# Reading the interface between a nanobody and a DUF6968 protein

The surface this nanobody covers is a patch of β-strands and flanking loops on a DUF6968 domain-containing protein from an unclassified Luteibacter.

Target sequence: MTNTFNKTSIAFEFDHKYGKSACLLIGTPIRLCEDEWQCPYQFVGLSNTKTRWISGADAYQSLVLAIRVAAAVFSQLEEVQDGTVTWLGSSNLALFKTSEP

Starting nanobody: QVQLQESGGGLVQAGGSLRLSCTASGRTDTIDLMGWFRQAPGKDREFVAAINKSGRTADNAGSVKGRFTISRDNAKNTVYLQMNSLKPEDTAVYYCAALSGINPRTRLYLVYWGQGTQVTVSS

Numbering runs sequentially along each chain, without an antibody numbering scheme. All structures and outcomes here come from computational modelling of the interface, not from measurement.

At the start, the binder's CDR3 loop pairs backbone to backbone with target S9, A11 and E13, while its framework touches target residues including F5 and V44. Each variant is made from, and compared with, the best design so far, called the parent.

## L33I and Y109L

What happens when the binder takes L33I in CDR1 and Y109L in CDR3?

Prediction: The variant is predicted to bind much more weakly. In the parent, binder L33 has no steady contact, while Y109 pairs with the backbone of target A11 and hydrogen-bonds to target E13. Leucine lacks tyrosine's hydroxyl, but the variant has no reliable pose, so the cause stays uncertain.

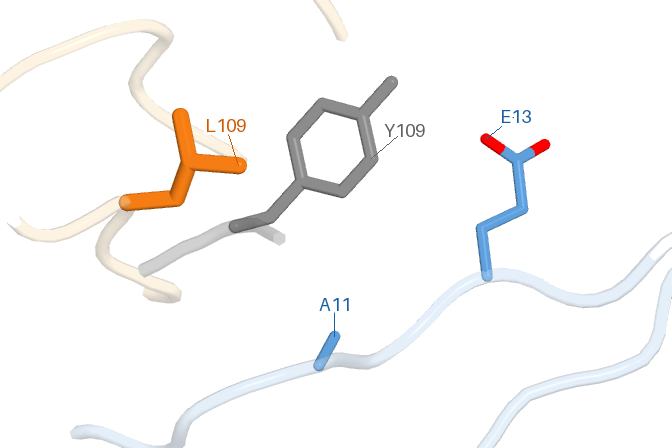
Y109L, overlaid on the parent's pose near target A11 and E13, with the old side chain gray, the new one orange and target residues blue. These views use one predicted model apiece and draw its polar contacts as dashes; a bond that most other predictions lack is treated as absent in the text.

## R107N

How does the binder fare with R107N in CDR3?

Prediction: This mutation is predicted to weaken binding greatly. Binder R107 pairs with the backbone of target E13, packs against E13 and L88, and forms a salt bridge with D15. Short, neutral asparagine cannot make that bridge, which may matter in this parent, though no dependable pose emerges to check.

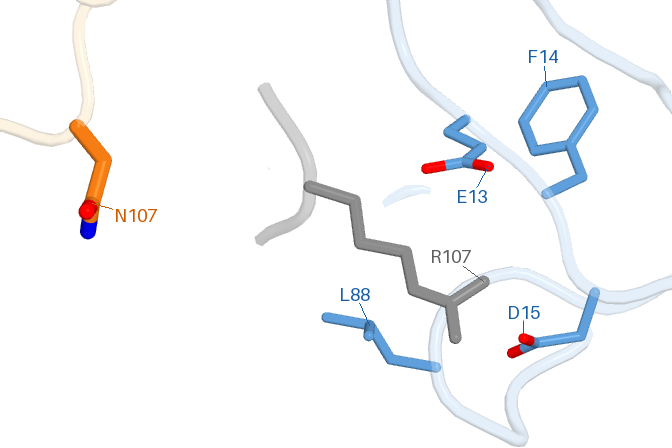
R107N, overlaid on the parent's pose near target E13, D15 and L88.

## R56G and T106L

What follows from R56G in CDR2 and T106L in CDR3?

Prediction: The pair is predicted to bind more tightly and becomes the parent. Binder R56 has no steady contact, whereas G56 hydrogen-bonds through its backbone to target S21. L106 keeps threonine's backbone bond and packing with target W87, but not its packing with L88.

The pose shifts: binder N52 gains a bond to target G19, D44 loses its bonds to target T51, and D32 comes near the like-charged target E13. Glycine may let CDR2 settle closer, but neither mutation is isolated.

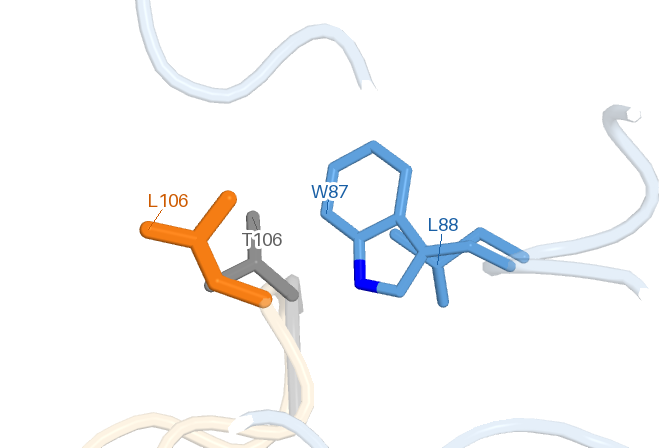
T106L beside target W87 and L88.

## L33V and G56V

What do L33V in CDR1 and G56V in CDR2 do?

Prediction: Together they are predicted to weaken binding. Binder L33 grazes target S21, A22 and C23 and G56 bonds to S21, but neither valine holds a contact. Binder N52 and T57 also lose their bonds to the target's G19–S21 loop, suggesting that a branched residue at 56 may disturb CDR2.

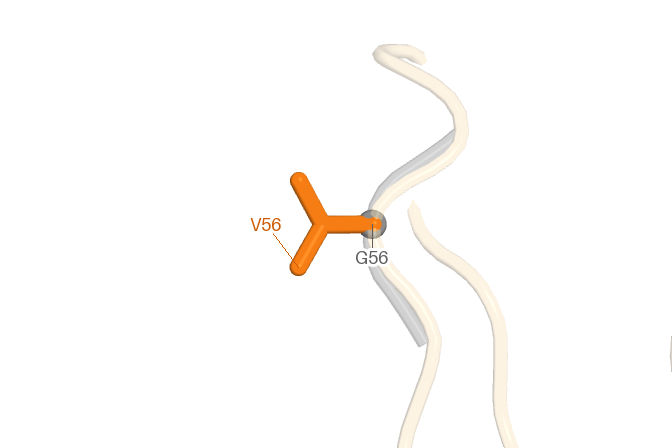
G56V, with the parent overlaid on the new pose and no target residue near enough to draw.

## A50Y and R105W

How does the binder respond to A50Y in CDR2 and R105W in CDR3?

Prediction: It is predicted to bind worse. Binder Y50 packs against target S21, which alanine only brushes, while W105, like arginine, hardly reaches target L88. Binder N52 loses its bonds to target G19 and S21, so the added bulk may displace CDR2.

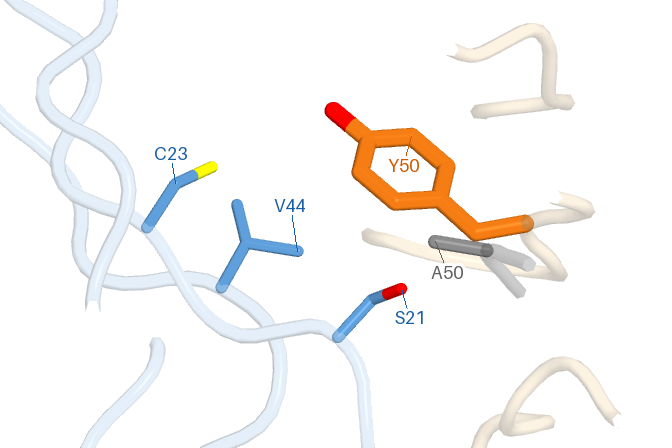
A50Y among target S21, C23 and V44.

## I51H and R107F

What comes of I51H in CDR2 and R107F in CDR3?

Prediction: Much weaker binding is predicted. Binder position 51 only skims target S21 either way. F107 keeps the backbone pairing with target E13 but loses the D15 salt bridge and packs on W87 instead of L88, while binder L106 loses its W87 packing. The ring may compete with its neighbour, although I51H could also contribute.

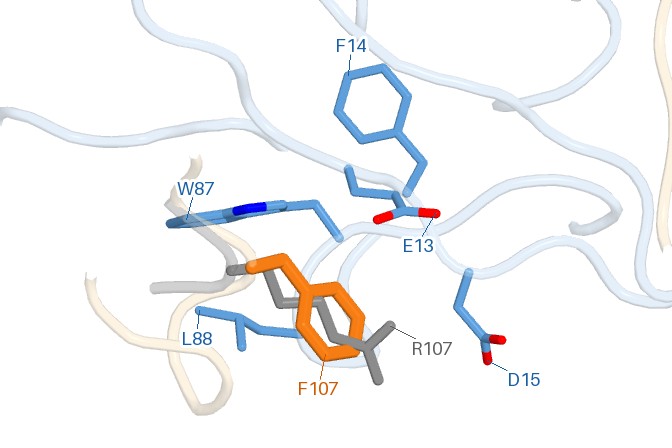
R107F near target E13, D15, W87 and L88.

## L106N and V111I

What is the effect of L106N and V111I, both in CDR3?

Prediction: The variant is predicted to bind more weakly. Binder N106 gives up leucine's backbone bond and packing with target W87. I111 keeps valine's contacts with target S9, I10 and A11 and adds L25, but binder R107 and L108 lose packing on target L88 and I10, respectively. The extra methyl group seems not to offset these losses.

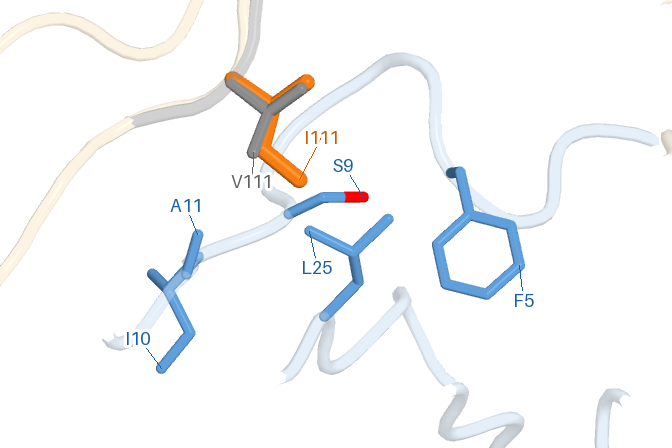
V111I among target F5, S9, I10, A11 and L25.

## L33T and L106K

Where do L33T in CDR1 and L106K in CDR3 leave the design?

Prediction: Predicted binding is about unchanged, and the parent stays. Binder T33 replaces leucine's faint contacts with a hydrogen bond to target E13. K106 loses hold of target W87, and binder N52 and G56 lose bonds to target S21. The gain and losses may cancel.

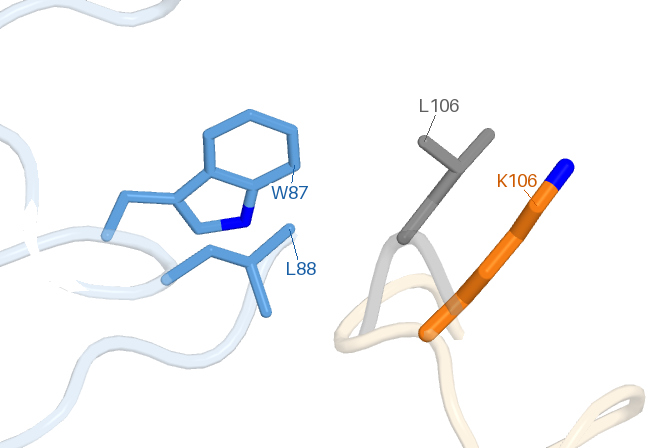
L106K near target W87 and L88.

## I51L and Y109L

What happens with I51L in CDR2 and Y109L in CDR3?

Prediction: These mutations are predicted to weaken binding. Binder position 51 still only grazes target S21. L109 keeps tyrosine's backbone pairing with target A11 and its packing on A11 and E13, but loses the hydrogen bond to E13, the likeliest cost.

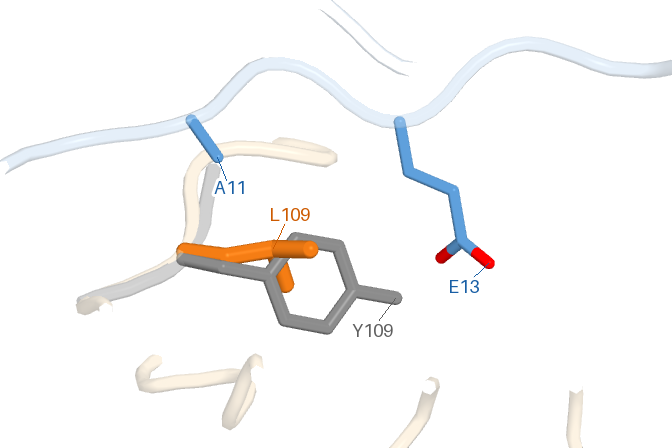
Y109L beside target A11 and E13.

## D32K and T57E

How do D32K in CDR1 and T57E in CDR2 affect the binder?

Prediction: It is predicted to bind about as well as the parent, which stays. Binder K32 turns a like-charge encounter with target E13 into a salt bridge, and E57 keeps threonine's backbone pairing with target S21. Binder N52 loses its S21 bond, but the contacts do not clearly explain why the new bridge brings no net gain.

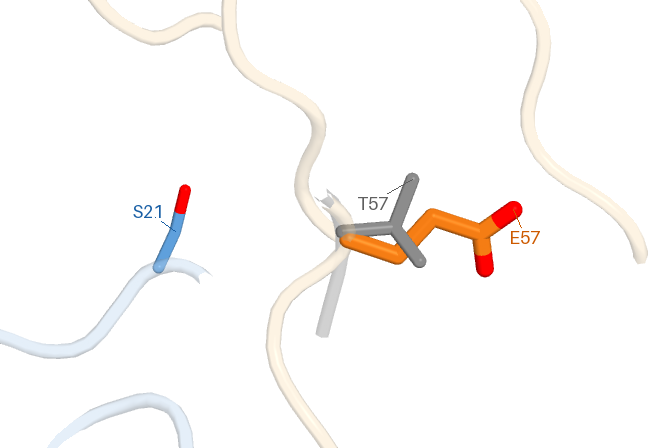
T57E beside target S21.

## Y109L

What does Y109L in CDR3 do alone?

Prediction: By itself, it is predicted to weaken binding. The binder again keeps its backbone pairing and packing here but loses the hydrogen bond to target E13; binder F37 also leaves target V44. This isolated change supports a role for tyrosine's hydroxyl beside the target's acidic side chain.

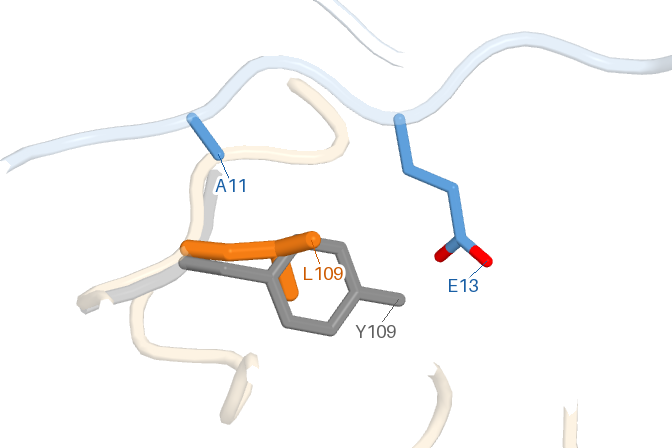
Y109L next to target A11 and E13.

## L99T and L110Y

What results from L99T and L110Y in CDR3?

Prediction: The variant is predicted to bind far worse. In the parent, binder L99 packs against target A11 and C23, and L110 lightly touches target S9 and I10. Threonine offers less nonpolar surface and tyrosine needs more room, but without a trustworthy pose neither explanation can be confirmed.

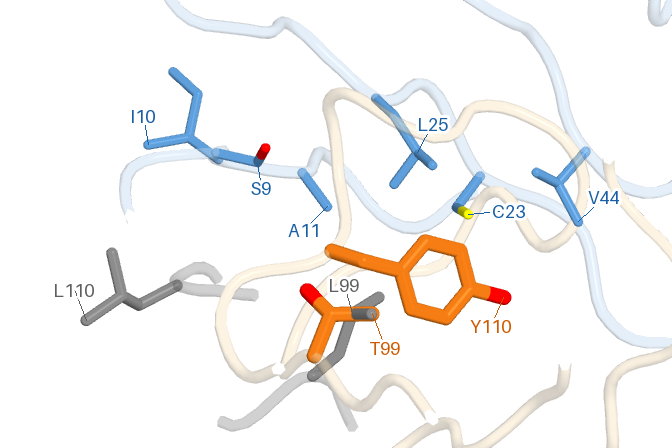
L99T and L110Y, overlaid on the parent's pose near target S9, I10, A11 and C23.

## N52R and G56F

How does CDR2 take N52R and G56F?

Prediction: The binder is predicted to bind more weakly. Its N52 bonds to target G19 and S21, and G56 to S21, whereas neither replacement makes steady contact. Binder T57 and A58 also let go of S21. Large side chains plausibly prevent the close approach that backbone bonds require.

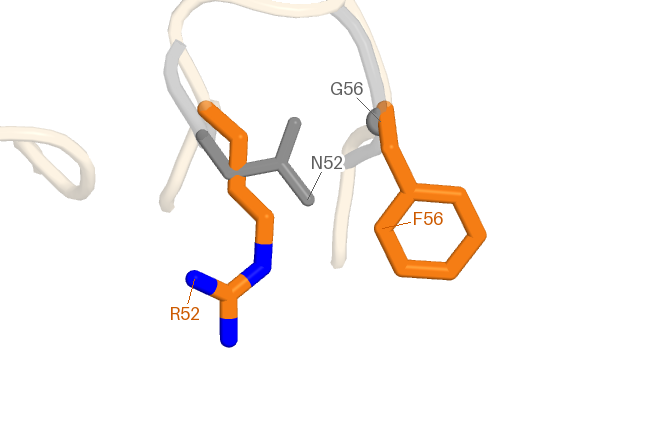
N52R and G56F, with the parent overlaid on the new pose and no target residue near enough to draw.

## D32S and R107N

What do D32S in CDR1 and R107N in CDR3 bring?

Prediction: They are predicted to strengthen binding, and this variant becomes the parent. Binder S32 replaces a like-charge encounter with a hydrogen bond to target E13. N107 loses the salt bridge to target D15, but keeps the E13 pairing and L88 packing and adds a bond to E13's backbone.

R107N alone is predicted to be very damaging in the starting design, so its effect appears to depend on context. Neither mutation can take sole credit here.

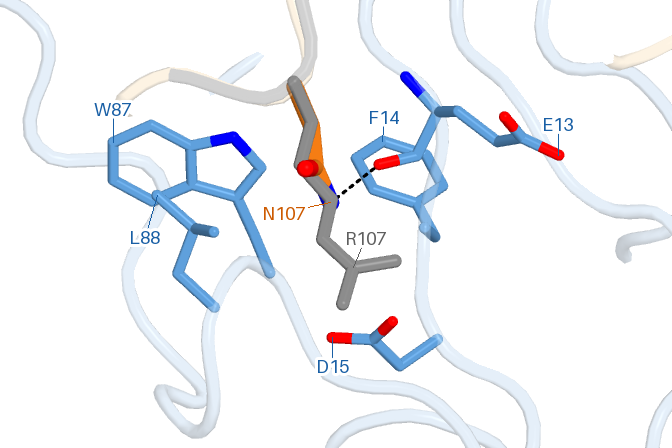
R107N near target E13, D15, W87 and L88.

## I51R and Y112F

What changes with I51R in CDR2 and Y112F in CDR3?

Prediction: Binding is predicted to stay much the same, so the parent is kept. Binder position 51 still only brushes target S21, and neither aromatic residue at 112 has a steady contact. Both seem peripheral, although binder L33 loses its packing on target C23.

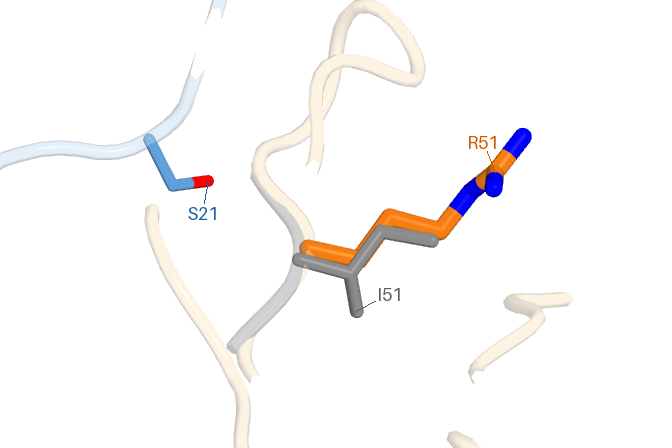
I51R near target S21.

## A50G and L106R

How does the design fare with A50G in CDR2 and L106R in CDR3?

Prediction: It is predicted to bind worse. Binder G50 loses alanine's slight touch on target V44. R106 keeps the backbone bond to target W87 but loses leucine's packing, and binder T57 unpairs from target S21. Either a looser CDR2 or poorer nonpolar contact could be responsible.

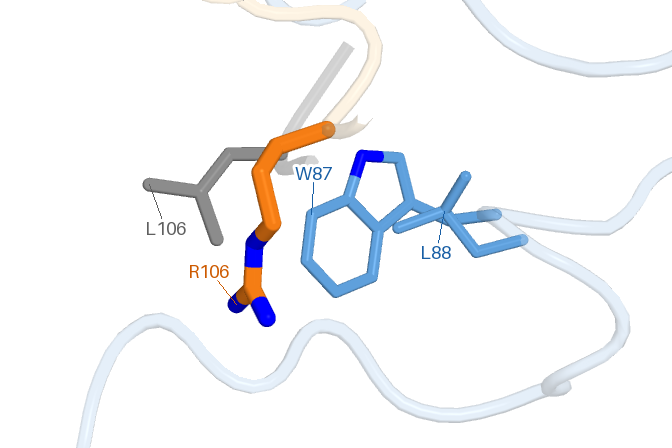
L106R beside target W87 and L88.

## L33I

What does L33I in CDR1 do alone?

Prediction: The variant is predicted to bind more tightly and becomes the parent. Binder I33 keeps leucine's packing on target S21 and C23 and adds E13, so its shape probably fits this spot better. Its earlier pairing with Y109L, in a different parent, shows no such benefit.

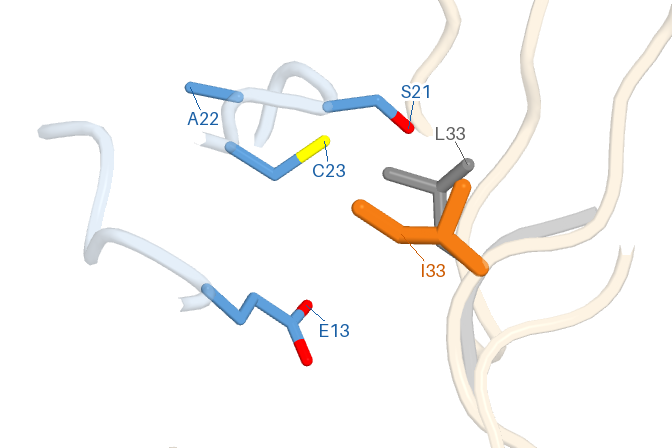
L33I among target E13, S21, A22 and C23.

## What this target wants from a binder

The best design carries D32S, L33I, R56G, T106L and R107N. It is predicted to bind far more tightly than the start, with a confidently modelled interface.

Final nanobody: QVQLQESGGGLVQAGGSLRLSCTASGRTDTISIMGWFRQAPGKDREFVAAINKSGGTADNAGSVKGRFTISRDNAKNTVYLQMNSLKPEDTAVYYCAALSGINPRLNLYLVYWGQGTQVTVSS

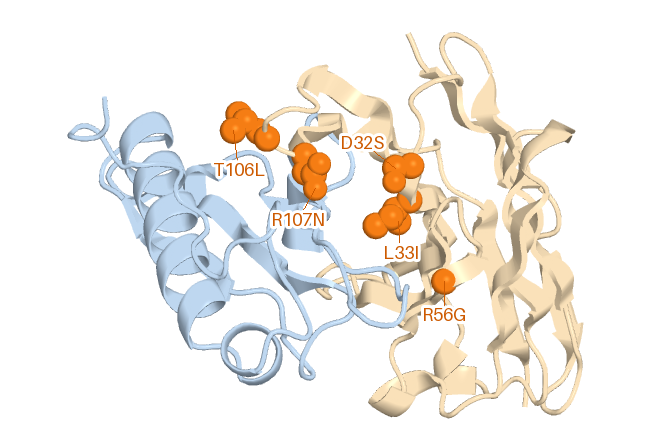
The final complex, with the target pale blue, the binder pale orange and side chains that differ from the start as orange spheres.

The predictions favor keeping binder positions 107, 109 and 111 paired with the backbone of target E13, A11 and S9. Nonpolar side chains surround this pairing: binder L99 on target A11 and C23, L108 on I10 and F12, and L106 on W87.

Around target E13, they favor neutral hydrogen-bonding partners at binder 32, 107 and 109, with isoleucine at 33. Only Y109 and I33 are supported by single mutations, and N107 is favored only alongside S32 in the shifted pose.

At the target's G19–S21 loop, the predictions favor a compact CDR2 with A50, N52 and G56. They argue against bulk at those binder positions, losing the hydroxyl at 109, and the L99T/L110Y and I51H/R107F pairs.